Substitutions in a minibinder against conserved oligomeric Golgi complex subunit 6

The target was conserved oligomeric Golgi complex subunit 6, from Salmonidae.

Target sequence: MSENKVEMSTETALIQNSGNVPCQQNNPLSRKLNKILETRLDNDKEMLEALKALSVFFTENSLRTRRNLRGDIERRSLNINEEFARIFKDVKEELESVHEDVQAMSTCCEEMTSRLKVSEVYIHLGWRH

Starting binder: MSESEKRYIELKKRLRGRRKVLRELLDAAEVLLESGDGKEVFSEEEFESFRSFIRKAKELMKV

Folding the sequences together gives this model.
Amino acid sequence: MSENKVEMSTETALIQNSGNVPCQQNNPLSRKLNKILETRLDNDKEMLEALKALSVFFTENSLRTRRNLRGDIERRSLNINEEFARIFKDVKEELESVHEDVQAMSTCCEEMTSRLKVSEVYIHLGWRH
Amino acid sequence: MSESEKRYIELKKRLRGRRKVLRELLDAAEVLLESGDGKEVFSEEEFESFRSFIRKAKELMKV
């Protein structure tokens, strides 16, 4: 296994969370499963795009501490700014984890797409809500 | 189910969980902004900017 994993994650594909699929066959079932997969990947792309847009938005609009207040308000301002900083630090860390998971999902999607070319794959994508 | 399908489903579940955490964090930021202390700390321009930012971020995460 010397194949480097080159990931094209710009179109990060997601498959609906679902349980087992009924069976795998190479003909009509495979085509039906491929269509279901593609439909669910479009929905997952919307979620991934939203998460990426959120990451860009936070990076461009970071909330900075401001301390041009007087007296008691200055102390409360520091506490509130520190709380905002902690919240947005947690958001940043969570978005970094999202990025890693999205890249891992993209790899899984490439692997499943490759298998759909040679065998039937059923997916429980539309069965659970 | 293949190992790739199992892993994909697990990762999707994790991403849904992370979206929930992100929403909870944005909700916490909004509560903090709207608190009495927040209203005293931020100018009206800052307040509206943060409120608009949080609202837009929540929309970008849409359910």

None of these binders was made or tested, so every structure and binding effect described here is a prediction.

The first mutant, with valine in place of Leu11 and glycine in place of Arg18, looked like a downgrade in silico. Leu11 had rested against the target's Asp101, Ala104 and Met105, while Arg18 had formed salt bridges with target Glu94 and Asp101. The mutant could not be placed reliably, so lost packing and charge pairing were only likely causes. The starting binder remained the working design.

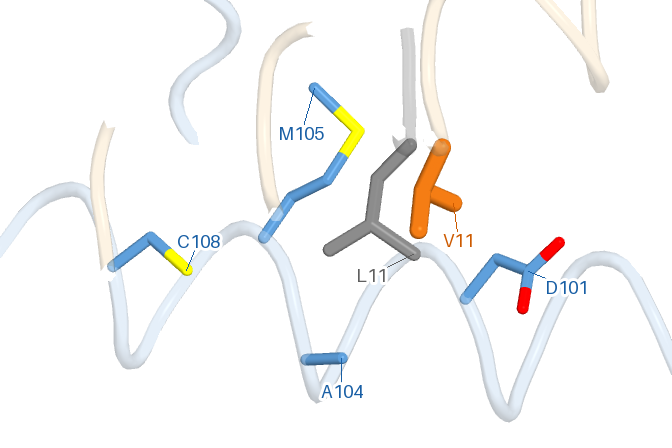
Valine (orange) in place of Leu11 (gray), overlaid on the earlier pose, with target Asp101, Ala104 and Met105 in blue. The close-ups each come from a single predicted structure, whose polar contacts are dashed; the text goes by what most predictions agree on, which may be fewer bonds.

With lysine in place of Glu5 and phenylalanine in place of Leu22, the binder was predicted to underperform the working design. Glu5 had only grazed target Met112, whereas Leu22 had sat among target Val91, Glu94 and Leu95. An aromatic ring may have been too bulky there, though no trustworthy binding arrangement emerged to confirm it.

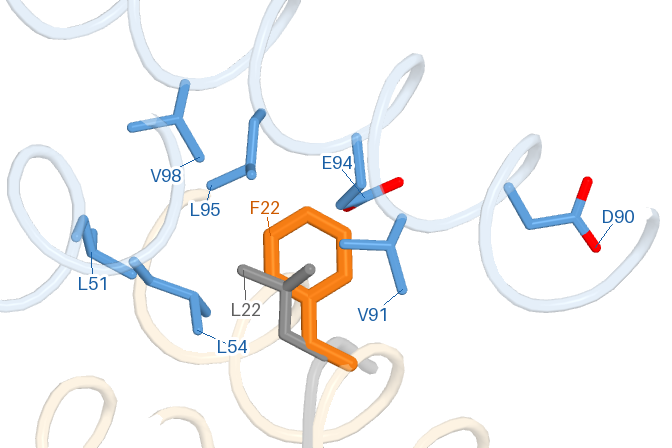
Phenylalanine in place of Leu22, overlaid on the earlier pose near target Val91, Glu94 and Leu95.

Carrying glutamate in place of Lys13 and lysine in place of Leu25, the binder was expected to attach far more firmly. Position 13 made no lasting contact either way. Lys25 kept leucine's packing against target Asp90 and Val91 and added a salt bridge to Asp90, despite the positive target Arg86 nearby. Lysine's hydrocarbon stem and charged tip probably suited this mixed surface. Both substitutions entered the working design.

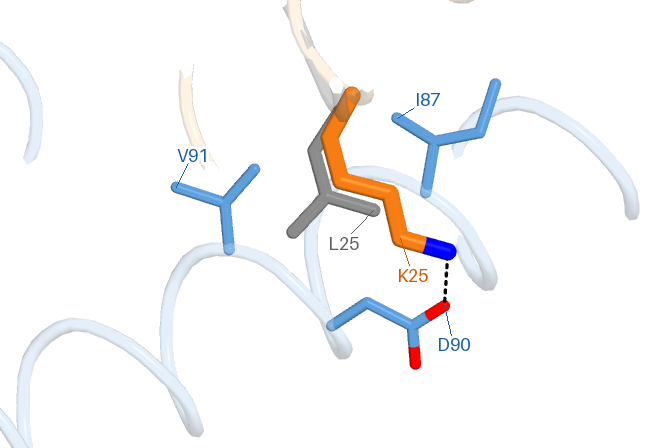
Lysine in place of Leu25, beside target Ile87, Asp90 and Val91.

As for aspartate in place of Glu40 and methionine in place of Leu60, modelled binding ended up much worse. Glu40 had paired with target Arg76, and Leu60 had leaned on target Ala53 and Phe57. Neither replacement held a contact, and the binder moved. Aspartate kept the negative charge but may have been too short to reach.

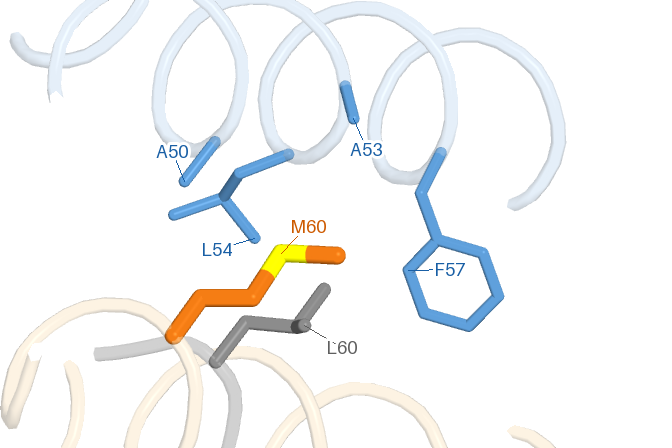
Methionine in place of Leu60, with target Ala53, Leu54 and Phe57.

When isoleucine in place of Leu22 and glutamate in place of Leu26 were built in, the target was predicted to find the binder a looser partner. Ile22 retained target Glu94 and Leu95 but lost Leu54 and Val91. Glu26 found no partner where leucine had brushed target Leu54, and the pose changed. A charge near that nonpolar surface may have been costly.

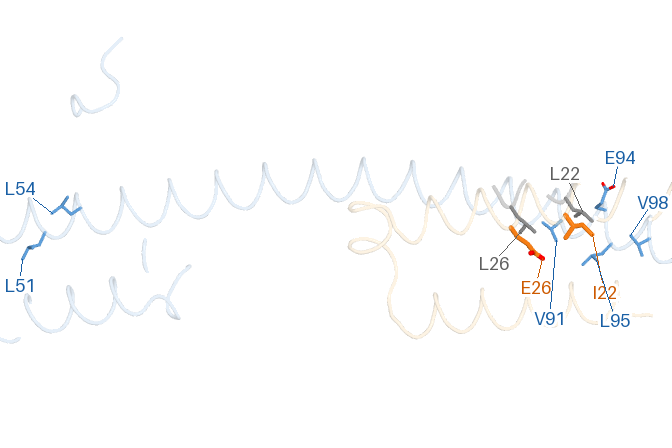
Isoleucine in place of Leu22 and glutamate in place of Leu26, with target Leu54, Val91, Glu94 and Leu95.

Checked computationally, lysine in place of Val21 and alanine in place of Phe53 looked like a major downgrade. Lys21 only skimmed target Glu94, where valine had packed. Phe53 had covered target Phe57, Phe58 and Asn61, but Ala53 met just Leu54 in a shifted complex. Stripping away the ring probably removed an anchor for the binder's third helix.

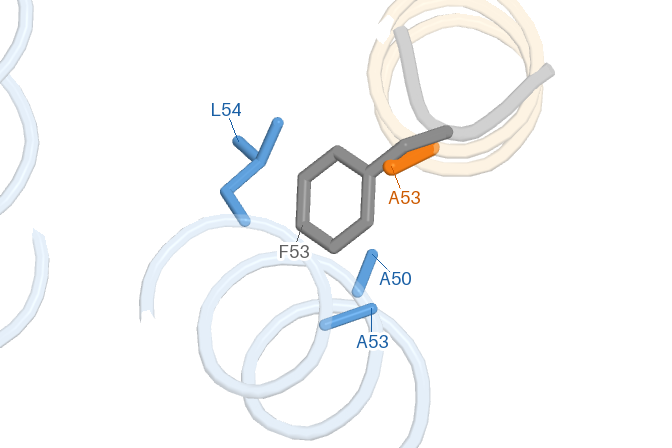
Alanine in place of Phe53, with target Ala50, Ala53 and Leu54 and the old binder overlaid on the new pose.

With phenylalanine in place of Tyr8 and lysine in place of Arg14, the binder was computed to fall far behind the working design. Lys14 preserved the salt bridge to target Asp101. Phe8, lacking a hydroxyl, lost the hydrogen bond to target Asp44. It stayed on target Met105, Cys108 and Met112 and picked up Leu48, Leu125 and Trp127 as the binder moved. That rearrangement made position 8 the likelier cause.

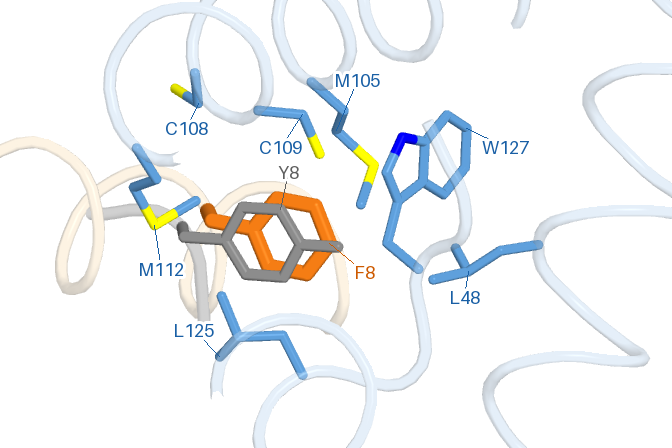
Phenylalanine in place of Tyr8, with target Met105, Cys108, Met112 and Trp127, both binders shown in the new pose.

Bearing isoleucine in place of both Val41 and Phe50, the binder was predicted to hold on more firmly. Ile41 gave up a backbone hydrogen bond to target Arg66 but added Arg76 to its packing on Ser77 and Ile80. Position 50 left target Leu63 for Leu33, Phe58 and Phe84, a hydrophobic group that plausibly suited a branched side chain. The binder settled differently, and its Tyr8 lost the hydrogen bond to target Asp44, suggesting that bond was dispensable. Both substitutions were kept.

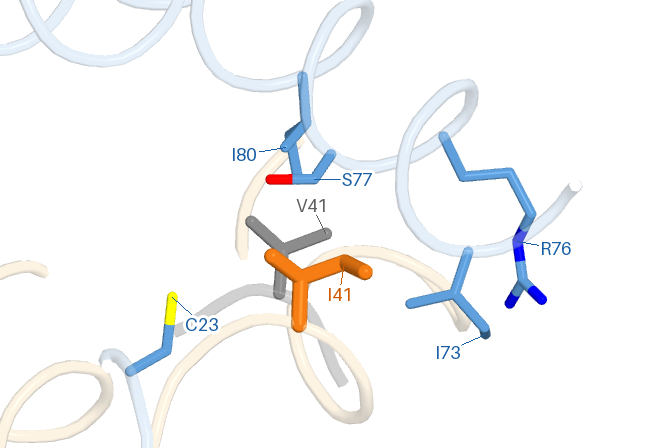
Isoleucine in place of Val41, with target Arg76, Ser77 and Ile80, both binders shown in the new pose.

As for asparagine in place of both Leu15 and Leu60, predicted binding came out about as before. Leu15 had packed against target Val98, Asp101, Val102 and Met105, a patch that Asn15 hardly reached. Asn60 kept target Met47 but lost Asn43. The contacts did not explain why these losses were tolerated, and the working design kept its leucines.

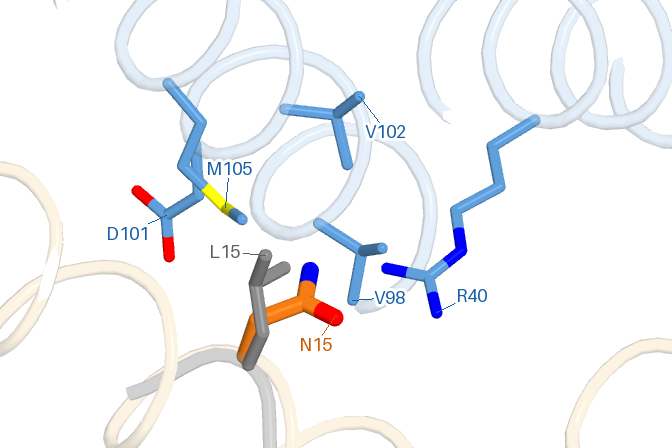
Asparagine in place of Leu15, with target Val98, Asp101, Val102 and Met105, both binders shown in the new pose.

Building in threonine in place of Ala29 and phenylalanine in place of Leu60 gave the target a much looser modelled partner. Position 29 moved from target Ile87 to Phe84, and position 60 from target Asn43 and Met47 to Ala50. The binder's Ile50 also came off target Phe84. Either larger side chain could have nudged the helices out of register.

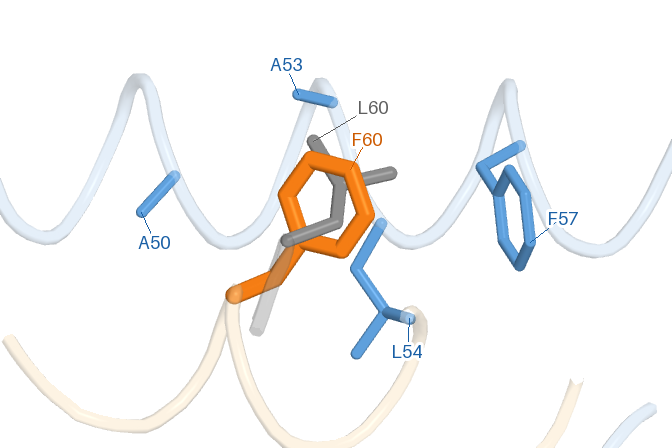
Phenylalanine in place of Leu60, with target Ala50, Ala53, Leu54 and Phe57, both binders shown in the new pose.

In silico, glutamine in place of Leu33 and leucine in place of Glu40 looked like a step down. Gln33 still lay against target Phe84, though it offered the ring a more polar surface. Leu40 could not replace the salt bridge to target Arg76, and in the altered pose the binder's Asp37 stopped packing there too. This again suggested that Arg76 favored an acidic partner within reach.

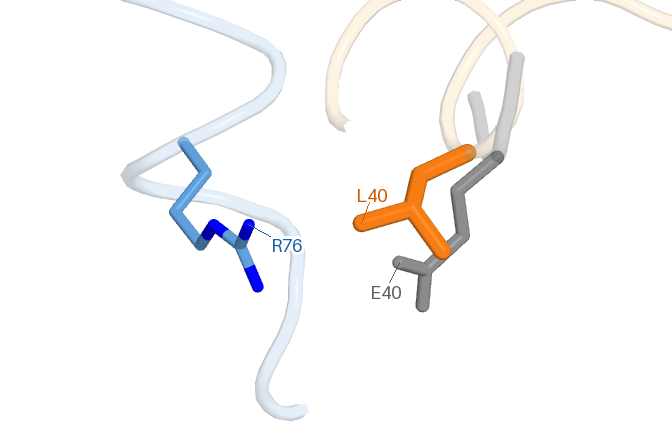
Leucine in place of Glu40, with target Arg76, both binders shown in the new pose.

With tyrosine in place of both Leu15 and Phe53, the binder was expected to trail the working design. Tyr15 gained a hydrogen bond to target Arg40. Tyr53 remained on target Ala50 and Leu54 but left Leu37, Leu41, Met47, Leu51 and Phe88 as the binder shifted. Burying a hydroxyl among such oily residues may have cost more than the new bond returned.

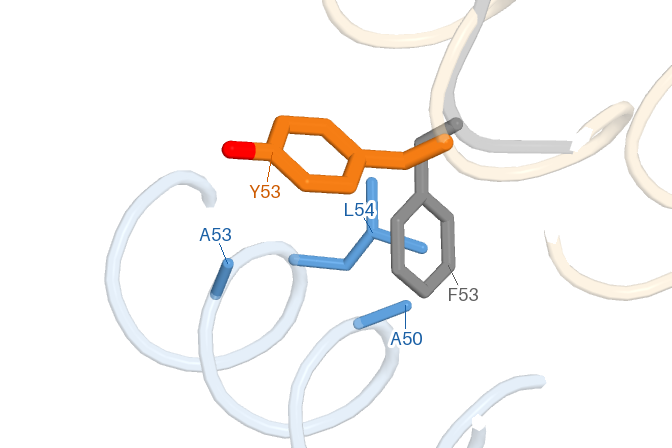
Tyrosine in place of Phe53, with target Ala50, Ala53 and Leu54, both binders shown in the new pose.

Carrying glutamine in place of Ala29 and arginine in place of Phe42, the mutant was predicted to attach far less firmly. Gln29 extended from target Ile87 to Phe84 and Phe88, hydrogen bonding to the Phe84 backbone. In the binder's loop, however, Phe42 had nestled among target Phe58, Ile80 and Phe84, and Arg42 offered only a hydrogen bond to Asn81 in a changed pose. Vacating that hydrophobic site was the probable penalty.

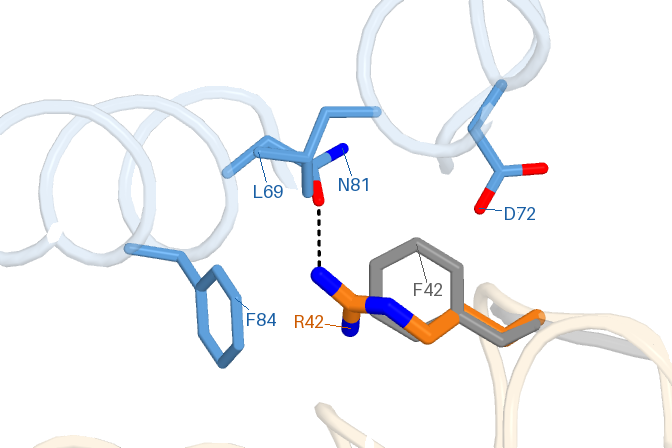
Arginine in place of Phe42, with target Asn81 and Phe84, both binders shown in the new pose.

As for isoleucine in place of Leu22 and lysine in place of Ser49, computed binding ended up better. Ile22 traded target Val91 for Leu95 while keeping Glu94. Ser49 had scarcely met the target, but the longer Lys49 lay against target Phe57. Ile22 had earlier fared worse alongside Glu26, so its value may have depended on context, or Lys49 may have supplied the gain. Both joined the working design.

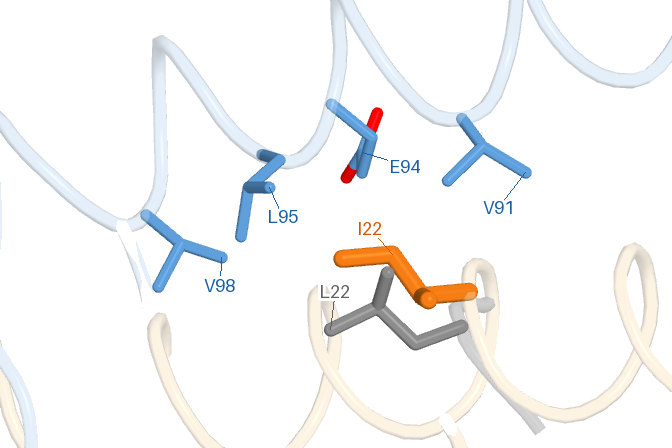
Isoleucine in place of Leu22, with target Val91, Glu94, Leu95 and Val98.

Once histidine in place of Arg18 and methionine in place of Phe53 were introduced, the target was expected to find the binder a looser partner. His18 made hydrogen bonds to target Glu94 and Asp101 where arginine had made salt bridges. Met53 touched target Ala53 and Leu54 but lost Ala50, Leu51 and Phe88. Weaker charge pairing and thinner packing could each have contributed.

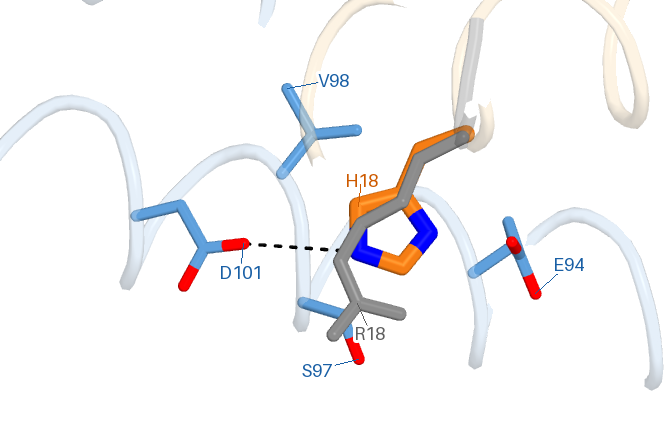
Histidine in place of Arg18, with target Glu94, Ser97, Val98 and Asp101.

Modelled together, phenylalanine in place of Ile41 and valine in place of Ala57 looked like a downgrade. Position 57 stayed at the fringe of target Met47. Phe41 reached target Ile73 but let go of Ile80, which the binder's neighboring Phe42 also lost. The ring seemed to fit this spot less well than isoleucine had.

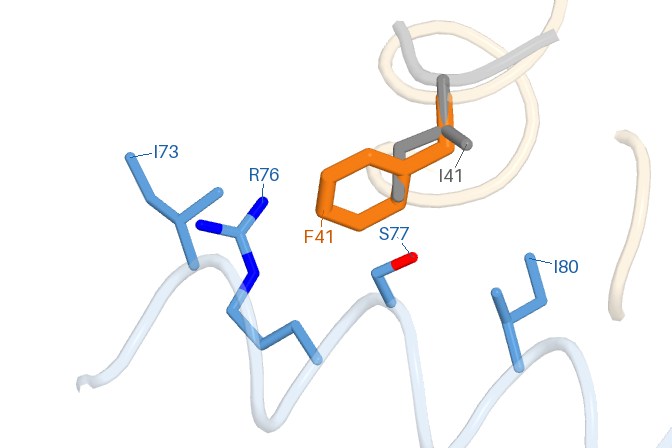
Phenylalanine in place of Ile41, with target Ile73, Arg76, Ser77 and Ile80, both binders shown in the new pose.

With methionine in place of Lys25 and lysine in place of Glu40, the binder was predicted to underperform the working design. Met25 still rested on target Asp90 and Val91 and added Glu94, but had no charge to offer Asp90. Lys40 lost the pairing with target Arg76 and found no other partner. The missing salt bridges were the simplest explanation.

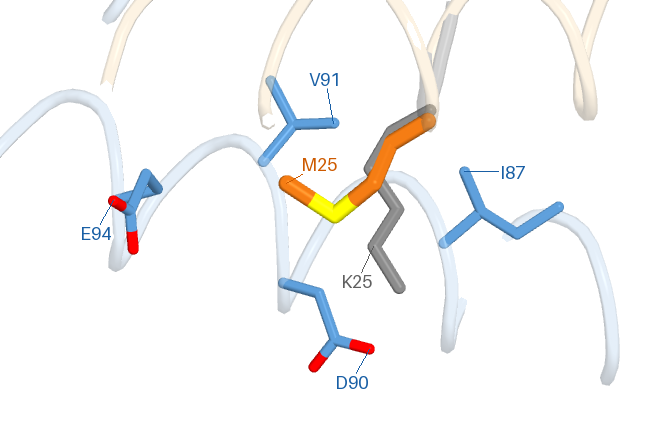
Methionine in place of Lys25, with target Asp90, Val91 and Glu94.

Bearing leucine in place of both Arg18 and Ile22, the binder was computed to attach much less firmly. Leu18 kept target Ser97 and Val98 but forfeited the salt bridges to Glu94 and Asp101. Leu22 regained target Val91 and had served in earlier working designs, which pointed toward the missing arginine as the larger problem.

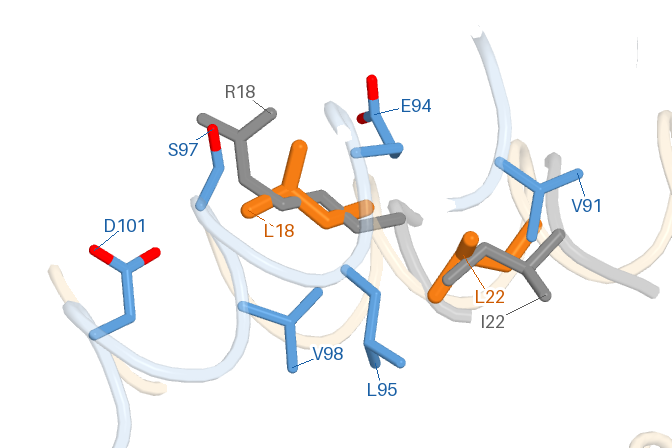
Leucine in place of Arg18 and Ile22, with target Val91, Glu94, Val98 and Asp101.

The best design overall carried Glu13, Ile22, Lys25, Ile41, Lys49 and Ile50. It had a confidently modelled interface and was predicted to bind far better than the starting binder.

Final sequence: MSESEKRYIELKERLRGRRKVIREKLDAAEVLLESGDGKEIFSEEEFEKIRSFIRKAKELMKV

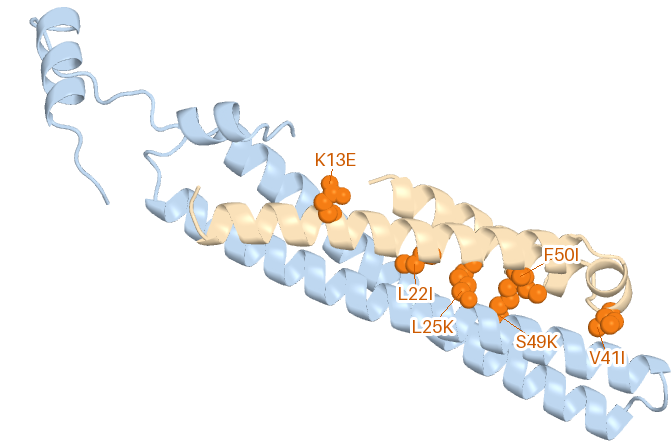
The final complex, with the target pale blue, the binder pale orange and side chains that differ from the start as orange spheres.

The predictions favored a binder that matched the target's charges while covering its hydrophobic patches, although substitutions came in pairs and each position's share remained an inference. The favored charges were Arg18 facing target Glu94 and Asp101, Lys25 facing target Asp90, and Glu40 facing target Arg76.

For packing, they favored Tyr8 against target Met105, Cys108 and Met112, and an aliphatic residue at position 22 near target Leu95. Farther along, they favored Ile41, Phe42 and Ile50 around target Phe58, Ile80 and Phe84, the long Lys49 over target Phe57, and Phe53 among target Leu51, Leu54 and Phe88.

The changes to avoid, on these predictions, were removing the positive charge at binder position 18 or 25, shortening, neutralizing or reversing Glu40, and replacing Phe42 or Phe53 with something smaller or more polar. Mutants that enlarged Ala29 or put a ring at position 22, 41 or 60 were also expected to bind less well.